Interviewer: The target is the FZ domain of chicken carboxypeptidase Z: AQKAKCVDISLSSCTDVTYTQTMYPNFLDQKSREVIEYSSEYILISVLHNLLQGECNPDLRLLGCSVLAPQCEKDKVIKPCRHVCENLKKNCLSAFDAIDMAWPYFLDCDRFFAGEEEGCFDP

The starting nanobody, numbered sequentially along its chain, is: QVQLQESGGGLVQPGSSLRLSCAASGFDFEFTPIHWVRQAPGKGPEWVSSISLKKGKINYATSVKGRFSISRDNPSKTLYLQMNSLRPEDSAVYYCARLDFDLDAGYWDLQFYRGQGTQVTVSS

In silico complex, binder last:
């Protein structure tokens, strides 16, 4: 048997989040830093970061980090708040339309984000 | 089914040019945004360039703007990256990648695909 524990965040694009520890697997069931580092989801954050210059950044990258490297405290992960995702998505629709890209699947506000009544954090 | 295969890398001197190719199959190539991404040893992936369908929008990372040119040939289903004025810091494995997902399926499967990459080494 193993016991999941919080570990330090070491993904270079996610070192500026407001928390310092995460846990594997993440909400996408990605089991290690190496898996995430070479994943399409992490690559997409890099692409969007560069393409949305002046719009939605860094909030979009930080939202992505909250799914890929979620906050971990006392050996438990905490889902980010759904309203943060919904507000950002609404505010970014025109920026995404301008670059001809769909909202990322791993930022689905209903699937990967928790309601306030469920004890979520605001990234 | 979805396949991407990169080619055209090599060992070159600084200031040289290379043209990378990405052969694509198994998806609607002309209506799908496609990207070049590179990864140097021991580093995370770095986005390089993309081409999308909407008004032929083309974007480049600041580090390559003015030196690299992305293009697409829809009949041959081939994506290109023309790399001019190459520098040692451009040394990396280069991948072409599809970064979209299929909303019609309603299914959260991985839609990102890349090939094995092609090595570019710029060395004096």
């Amino acid at each position: 048997a193993q016991k999941a524990k919080c570990v330090d965040i070491s993904l270079s694009s996610c070192t500026d989040v407001t928390y310092t520890q995460t846990m594997y697997p993440n909400f996408l069931d990605q089991k290690s830093r190496e898996v995430i580092e070479y994943s399409s989801e992490y690559i997409l954050i890099s692409v969007l970061h560069n393409l949305l210059q002046g719009e939605c950044n860094p909030d979009l990258r930080l939202l992505g980090c909250s799914v890929l490297a979620p906050q971990c405290e006392k050996d438990k992960v905490i889902k980010p708040c759904r309203h943060v995702c919904e507000n950002l998505k609404k505010n970014c629709l025109s920026a995404f339309d301008a670059i001809d890209m769909a909202w990322p699947y791993f930022l689905d506000c209903d699937r990967f984000f928790a309601g306030e009544e469920e004890g979520c954090f605001d990234p | 089914q979805v396949q991407l295969q990169e080619s055209g890398g090599g060992l070159v001197q600084p200031g040289s040019s290379l043209r990378l190719s990405c052969a694509a199959s198994g998806f609607d190539f002309e209506f799908t945004p496609i990207h070049w991404v590179r990864q140097a040893p021991g580093k995370g992936p770095e986005w390089v360039s993309s081409i999308s369908l909407k008004k032929g929008k083309i974007n480049y990372a600041t580090s390559v703007k003015g030196r690299f040119s992305i293009s697409r040939d829809n009949p041959s289903k081939t994506l290109y990256l023309q790399m001019n004025s190459l520098r040692p810091e451009d040394s990396a494995v280069y991948y072409c990648a599809r970064l979209d997902f299929d909303l019609d399926a309603g299914y959260w499967d991985l839609q990102f695909y890349r090939g094995q990459g092609t090595q570019v080494t710029v060395s004096s």

Designer: Every structure and binding outcome here comes from computation, not measurement.

Interviewer: The first mutant changes the binder's CDR3 loop: Phe101 to Asn, Leu110 to Ala and Phe112 to Arg. The starting design has no reliable pose to show contacts. Do these mutations compromise binding?

Designer: No, they are a predicted improvement, and this mutant becomes the reference. None of the new residues touches the target consistently, so their contacts don't explain the gain.

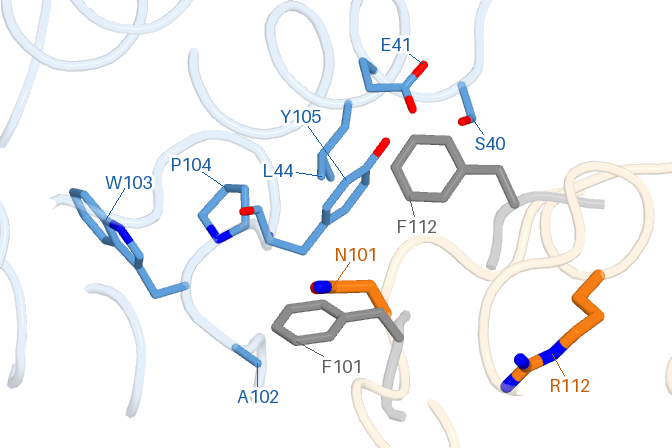
Phe101 to Asn and Phe112 to Arg, with old side chains gray, new ones orange, and target residues including Leu44 and Tyr105 blue. Each close-up shows one of several predicted models, with close polar atoms joined by dashes; some don't hold up in repeat predictions, and the text doesn't count them.

Interviewer: Next come His35 to Ser, Ser50 to Val and Trp108 to Phe. His35 rests against target Val47 and Met101, Ser50 grazes target Leu51, and Trp108 meets target Tyr105. Does this mutant lose affinity?

Designer: Yes, predicted affinity is lost, and no dependable pose remains. Shrinking two contacting side chains may remove support.

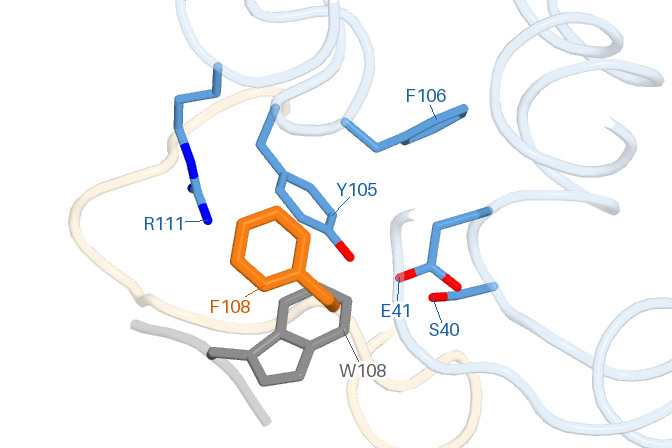
Trp108 to Phe, overlaid on the reference pose near target Tyr105 and Phe106.

Interviewer: Take Ser50 to Leu, Asn59 to Ser and Leu103 to Lys. The first two positions touch target Leu51, while Leu103 has no stable partner. Describe the change in predicted affinity.

Designer: It holds steady, so the reference stays. In a shifted pose, binder Leu50 reaches target Ile99, Ser59 only brushes target Leu51, and Lys103 stays free. New backbone hydrogen bonds may offset lost packing.

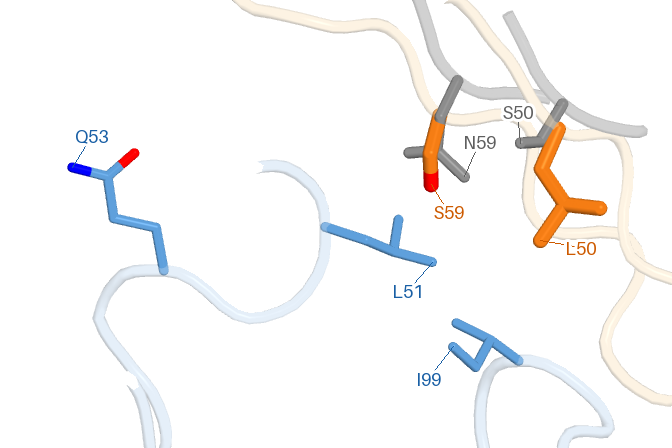
Ser50 to Leu and Asn59 to Ser, with target Leu51, Gln53 and Ile99.

Interviewer: Now His35 to Trp, Ser50 to Val and Asn101 to Tyr. Of these, only His35 has substantial contacts, with target Val47 and Met101. Is recognition compromised?

Designer: Yes, predicted recognition suffers, and the binder's placement becomes uncertain. Tryptophan may crowd position 35, though any of the three could be responsible.

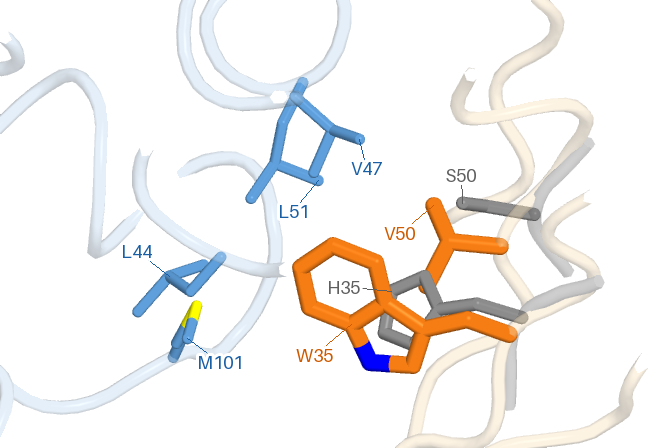
His35 to Trp and Ser50 to Val, with target Val47, Leu51 and Met101.

Interviewer: Binder Ser50 skims target Leu51, and binder Leu53 lies against target Asp100. What do Ser50 to Asp and Leu53 to Lys do to the strength of the complex?

Designer: They weaken it in the prediction, leaving no trustworthy pose. A carboxylate beside the target's leucine may cost more than a lysine near its aspartate could recover.

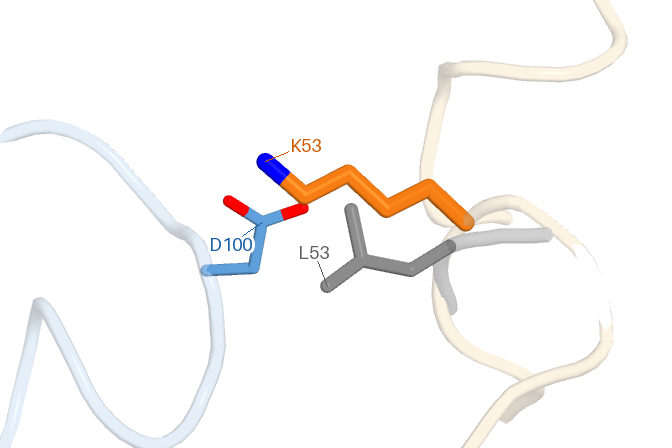
Leu53 to Lys, overlaid on the reference pose beside target Asp100.

Interviewer: Leu103 to Phe and Tyr113 to Arg replace residues with no lasting target contact. Does this mutant gain or lose affinity?

Designer: Neither; predicted affinity is conserved, and the reference stands. Both new residues reach target Tyr105, and the arginine also meets target Ser40, so extra contacts need not bring a benefit.

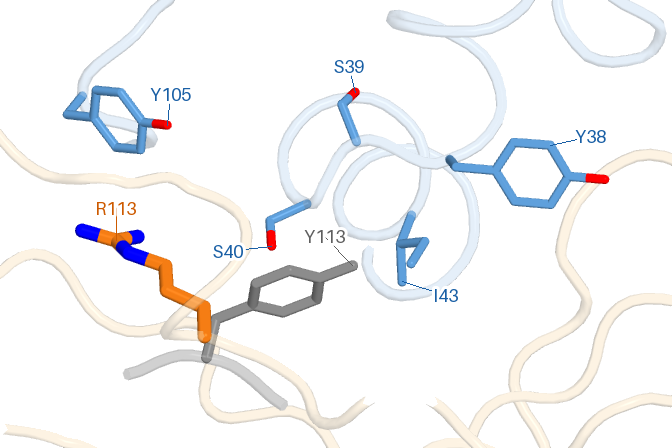
Tyr113 to Arg, with target Ser40 and Tyr105.

Interviewer: Binder Leu99 sits against target Leu44, while binder Leu103 is unengaged. Do Leu99 to Glu and Leu103 to Ile compromise binding?

Designer: Yes, severely, according to the prediction, and no reliable pose emerges. A likely cause is the cost of stripping water from a charged glutamate to place it against a hydrophobic surface.

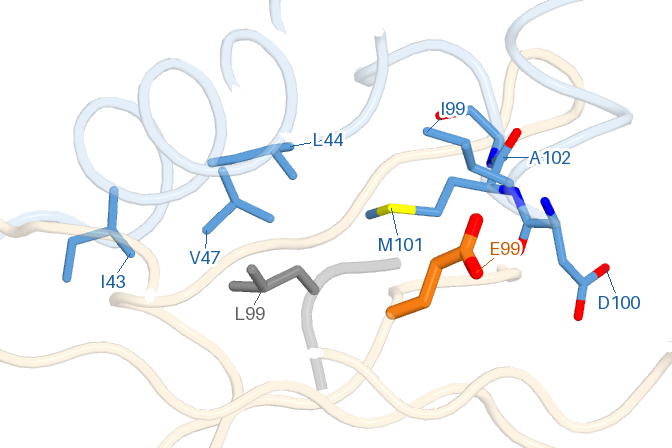
Leu99 to Glu, overlaid on the reference pose near target Leu44, Val47 and Met101.

Interviewer: Consider Leu53 to Arg, Leu99 to Thr and Trp108 to Thr. The old residues touch target Asp100, Leu44 and Tyr105, respectively. Is affinity lost?

Designer: No, computed affinity is preserved, and the reference is unchanged. The pose moves, with binder Thr99 still on target Leu44 and the other two disengaged. A new contact between binder Arg114 and target Tyr38 may compensate.

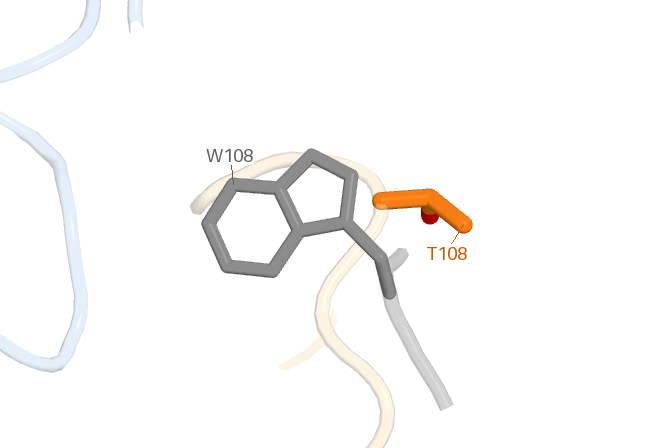
Trp108 to Thr, with the old binder overlaid on the new pose and no target residue close enough to draw.

Interviewer: Binder Arg112 has no consistent contact. How does predicted affinity change with Arg112 to Leu alone?

Designer: It rises, making this the reference. The binder resettles with Leu112 against target Ser40, Ile43, Leu44 and Val47, and its Gln39 hydrogen-bonds to the backbone of target Glu37. Leucine probably suits this largely nonpolar helical face better than a charged side chain does.

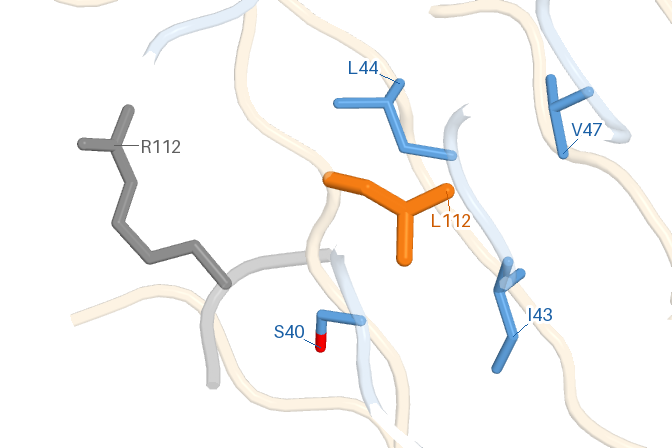
Arg112 to Leu, with the old binder overlaid on the new pose by target Ser40, Ile43, Leu44 and Val47.

Interviewer: Leu99 to Met and Leu112 to Asn replace that leucine and another, which touches target Leu44, Val47, Leu48 and Met101. Do they compromise recognition?

Designer: Yes, modelled recognition is compromised. The pose shifts, and binder Met99 meets target Ile43, Leu44 and Val47, but Asn112 finds no steady partner. That fits a need for nonpolar packing at position 112.

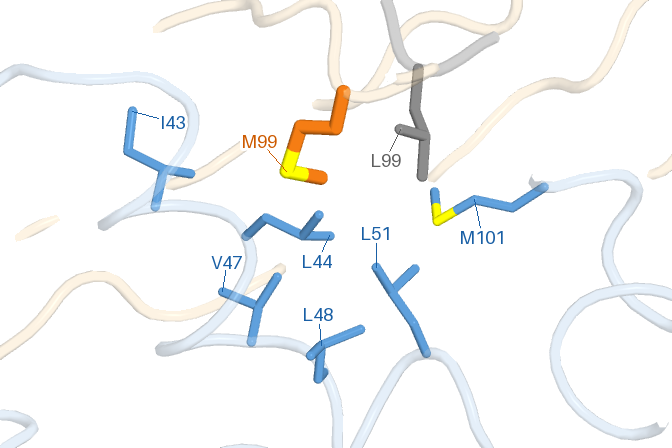
Leu99 to Met, with target Ile43, Leu44 and Val47.

Interviewer: Binder Asn101 hydrogen-bonds to the target backbone at Asp100 and Ala102, and leans on target Met101 and Ala102. What does Asn101 to Leu do to the complex's strength?

Designer: Nothing notable is predicted, so asparagine stays. In an altered pose, leucine contacts target Ser40, Glu41, Leu44, Tyr105 and Phe106, apparently an even trade of hydrogen bonds for packing.

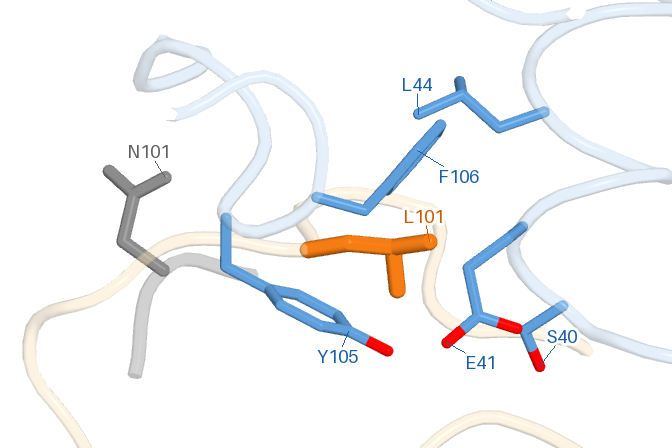
Asn101 to Leu, with the old binder overlaid on the new pose by target Leu44, Tyr105 and Phe106.

Interviewer: Next are Leu99 to Tyr, Asp100 to Arg and Asn101 to Asp. Leu99 covers the patch around target Leu44, binder Asp100 grazes target Met101, and Asn101 makes those backbone bonds. Is affinity gained or lost?

Designer: The model predicts a loss. The binder shifts, with Tyr99 keeping only target Leu44 and Met101, Arg100 unengaged, and Asp101 touching target Ala102 without hydrogen bonds. Unlike asparagine, aspartate's side chain cannot donate to a backbone carbonyl, which may contribute.

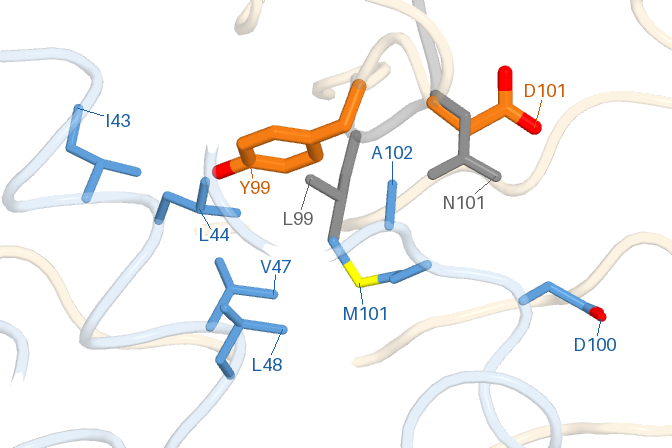
Leu99 to Tyr and Asn101 to Asp, with target Leu44, Met101 and Ala102.

Interviewer: Asn101 to Leu now comes with Gln111 to Tyr, replacing the backbone-binding asparagine and a glutamine lying on target Tyr105. Does the pair compromise binding?

Designer: Yes, predicted binding is poorer. Binder Tyr111 still meets target Tyr105, but Leu101 has no stable contact. Since the leucine alone is neutral, the bulky tyrosine seems to be the problem, at least in this combination.

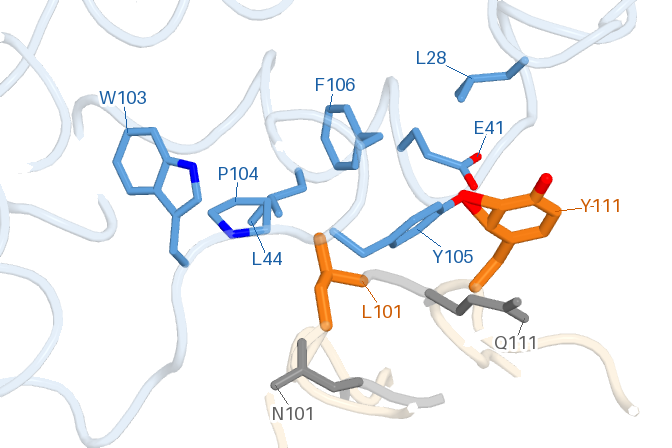
Asn101 to Leu and Gln111 to Tyr, with the old binder overlaid on the new pose near target Trp103 and Tyr105.

Interviewer: Binder Ser52 has no regular partner, while Leu99 contacts target Leu44, Val47, Leu48 and Met101. Does a mutant with Ser52 to Arg and Leu99 to Thr lose affinity?

Designer: No, it gains predicted affinity and becomes the reference. Arg52 lies against target Ile99 and hydrogen-bonds to the target backbone at Ala98 and Ile99. Thr99 keeps only target Met101, while binder Trp47 gains target Val47 and Leu51. Arginine's reach and threonine's smaller size may both help.

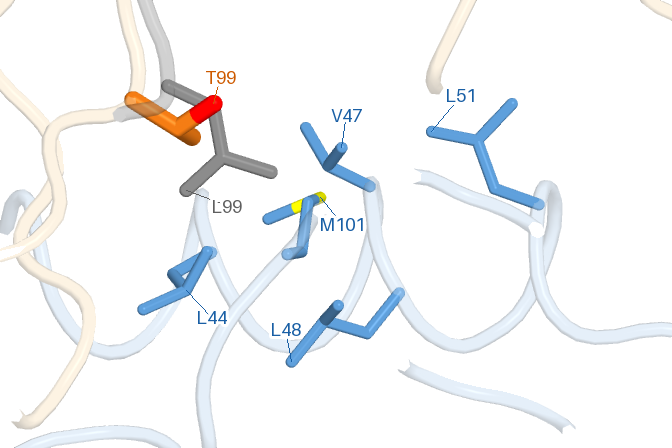
Leu99 to Thr, with target Leu44, Val47 and Met101.

Interviewer: Binder Ser50 now rests on target Leu51. Describe the effect of Ser50 to Glu.

Designer: Predicted affinity falls. Glutamate still touches that leucine, but binder Asn59 no longer does, and binder Gly44 loses its hydrogen bond to target Glu37. As with aspartate earlier, negative charge seems poorly suited to this nonpolar spot.

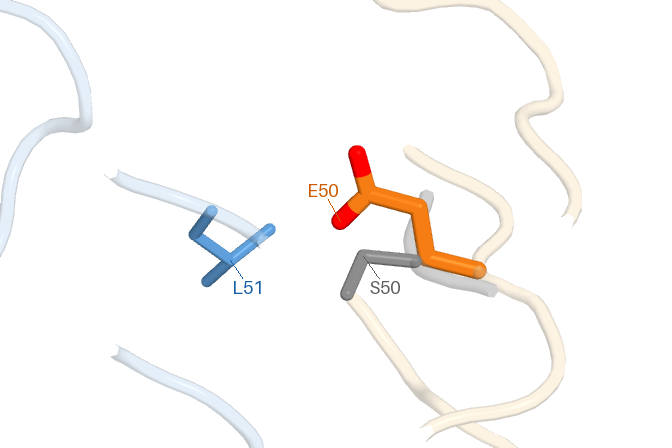
Ser50 to Glu, beside target Leu51.

Interviewer: Take His35 to Phe, Ser50 to Val and Asn101 to Trp, whose present partners are target Val47, Leu51 and Ala102, respectively. Is recognition compromised?

Designer: Yes, it is predicted to worsen. Phe35 touches target Val47 and Met101, Val50 just brushes target Leu51, and Trp101 meets target Asp100 and Met101. Binder positions 44, 47, 52 and 101 lose hydrogen bonds, suggesting that the added bulk disturbs the fit.

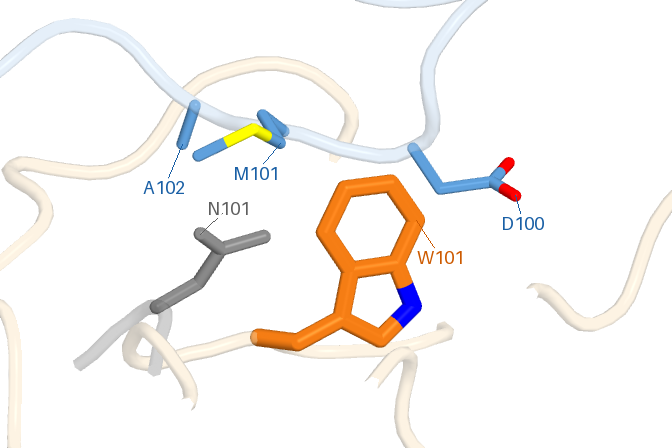
Asn101 to Trp, with target Asp100, Met101 and Ala102.

Interviewer: Binder Asp102 makes no persistent contact, and binder Asp109 touches target Tyr105. What do Asp102 to Ile and Asp109 to Tyr do to the complex?

Designer: They are predicted to strengthen it, and both enter the reference. Tyr109 lies against target Tyr105 and Asp108 and hydrogen-bonds to the latter, while Ile102 stays free. Replacing an acid with a donor near the target's aspartate plausibly helps, though neither mutation is tested alone.

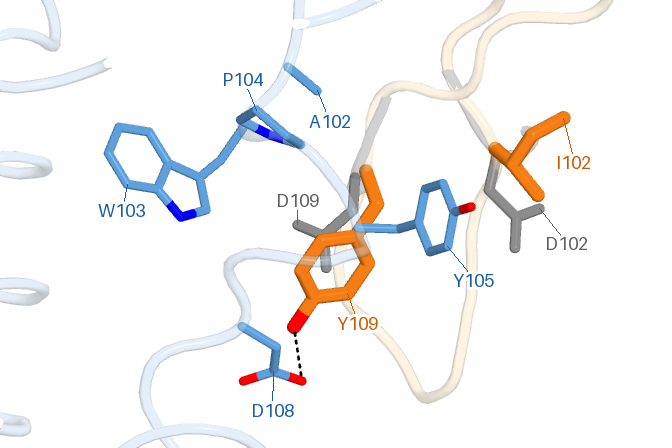
Asp109 to Tyr and Asp102 to Ile, with target Tyr105 and Asp108.

Interviewer: Binder Thr99 touches target Met101. Binder Ala110 sits on target Ala102 and pairs backbone to backbone with target Trp103 and Tyr105. Do Thr99 to Met and Ala110 to Tyr gain or lose affinity?

Designer: They lose a great deal of predicted affinity. Met99 adds target Leu44 and Val47, and Tyr110 meets target Met101 and Ala102, but the backbone pairing disappears. The large ring probably forces the two chains apart there, although methionine may share the blame.

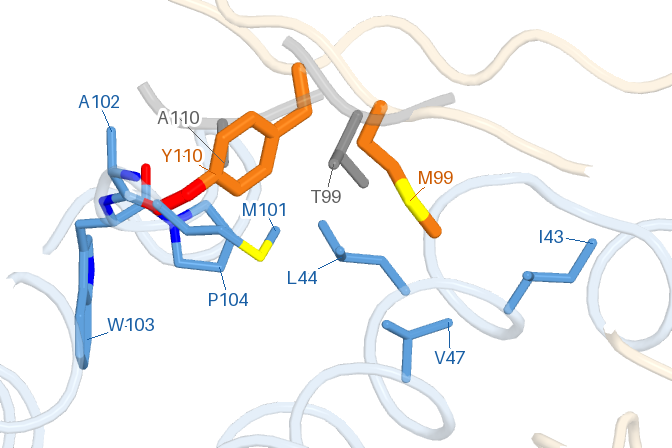
Ala110 to Tyr and Thr99 to Met, with target Leu44, Met101, Ala102 and Trp103.

Interviewer: Which design is best overall?

Designer: The one carrying Ser52 to Arg, Leu99 to Thr, Phe101 to Asn, Asp102 to Ile, Asp109 to Tyr, Leu110 to Ala and Phe112 to Leu. Its interface is confidently modelled, and its predicted binding is far better than at the start. Its sequence is: QVQLQESGGGLVQPGSSLRLSCAASGFDFEFTPIHWVRQAPGKGPEWVSSIRLKKGKINYATSVKGRFSISRDNPSKTLYLQMNSLRPEDSAVYYCARTDNILDAGYWYAQLYRGQGTQVTVSS

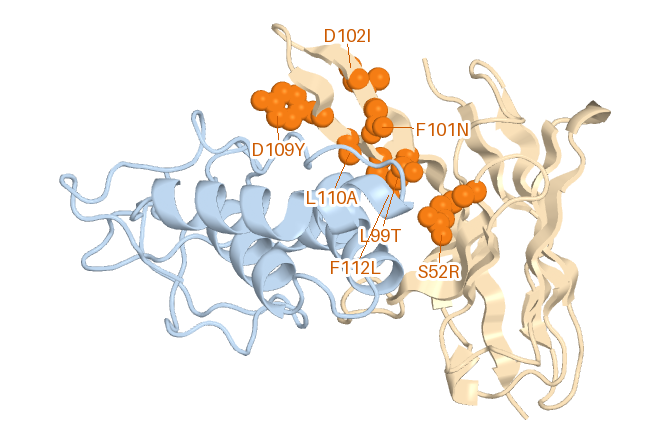
The final complex, with the target pale blue, the binder pale orange and side chains that differ from the start as orange spheres.

Interviewer: What does this target want from a binder?

Designer: The predictions favor nonpolar packing on its helix and hydrogen bonds to its exposed backbone. On the helix, the clearest preference is for leucine at binder position 112, against target Ile43 and Leu44. The binder's His35 and framework residues Val37, Pro45 and Trp47 extend that surface, while its Gln39, Gly44 and Arg114 add hydrogen bonds nearby.

Along the target's stretch from Ile99 to Asp108, the favored binder has a long arginine at 52, a compact threonine at 99 and a hydrogen-bonding asparagine at 101, though leucine can be tolerated there. It also has tyrosine at 109 for the target's Tyr105 and Asp108, and a small alanine at 110, where the backbones pair. Most of those preferences come from combined mutations, so they are less certain.

The predictions argue against acids at binder positions 50 and 99, polar replacements for Leu112, and larger aromatic rings at 35, 110 and 111, particularly where extra packing comes at the cost of backbone hydrogen bonds.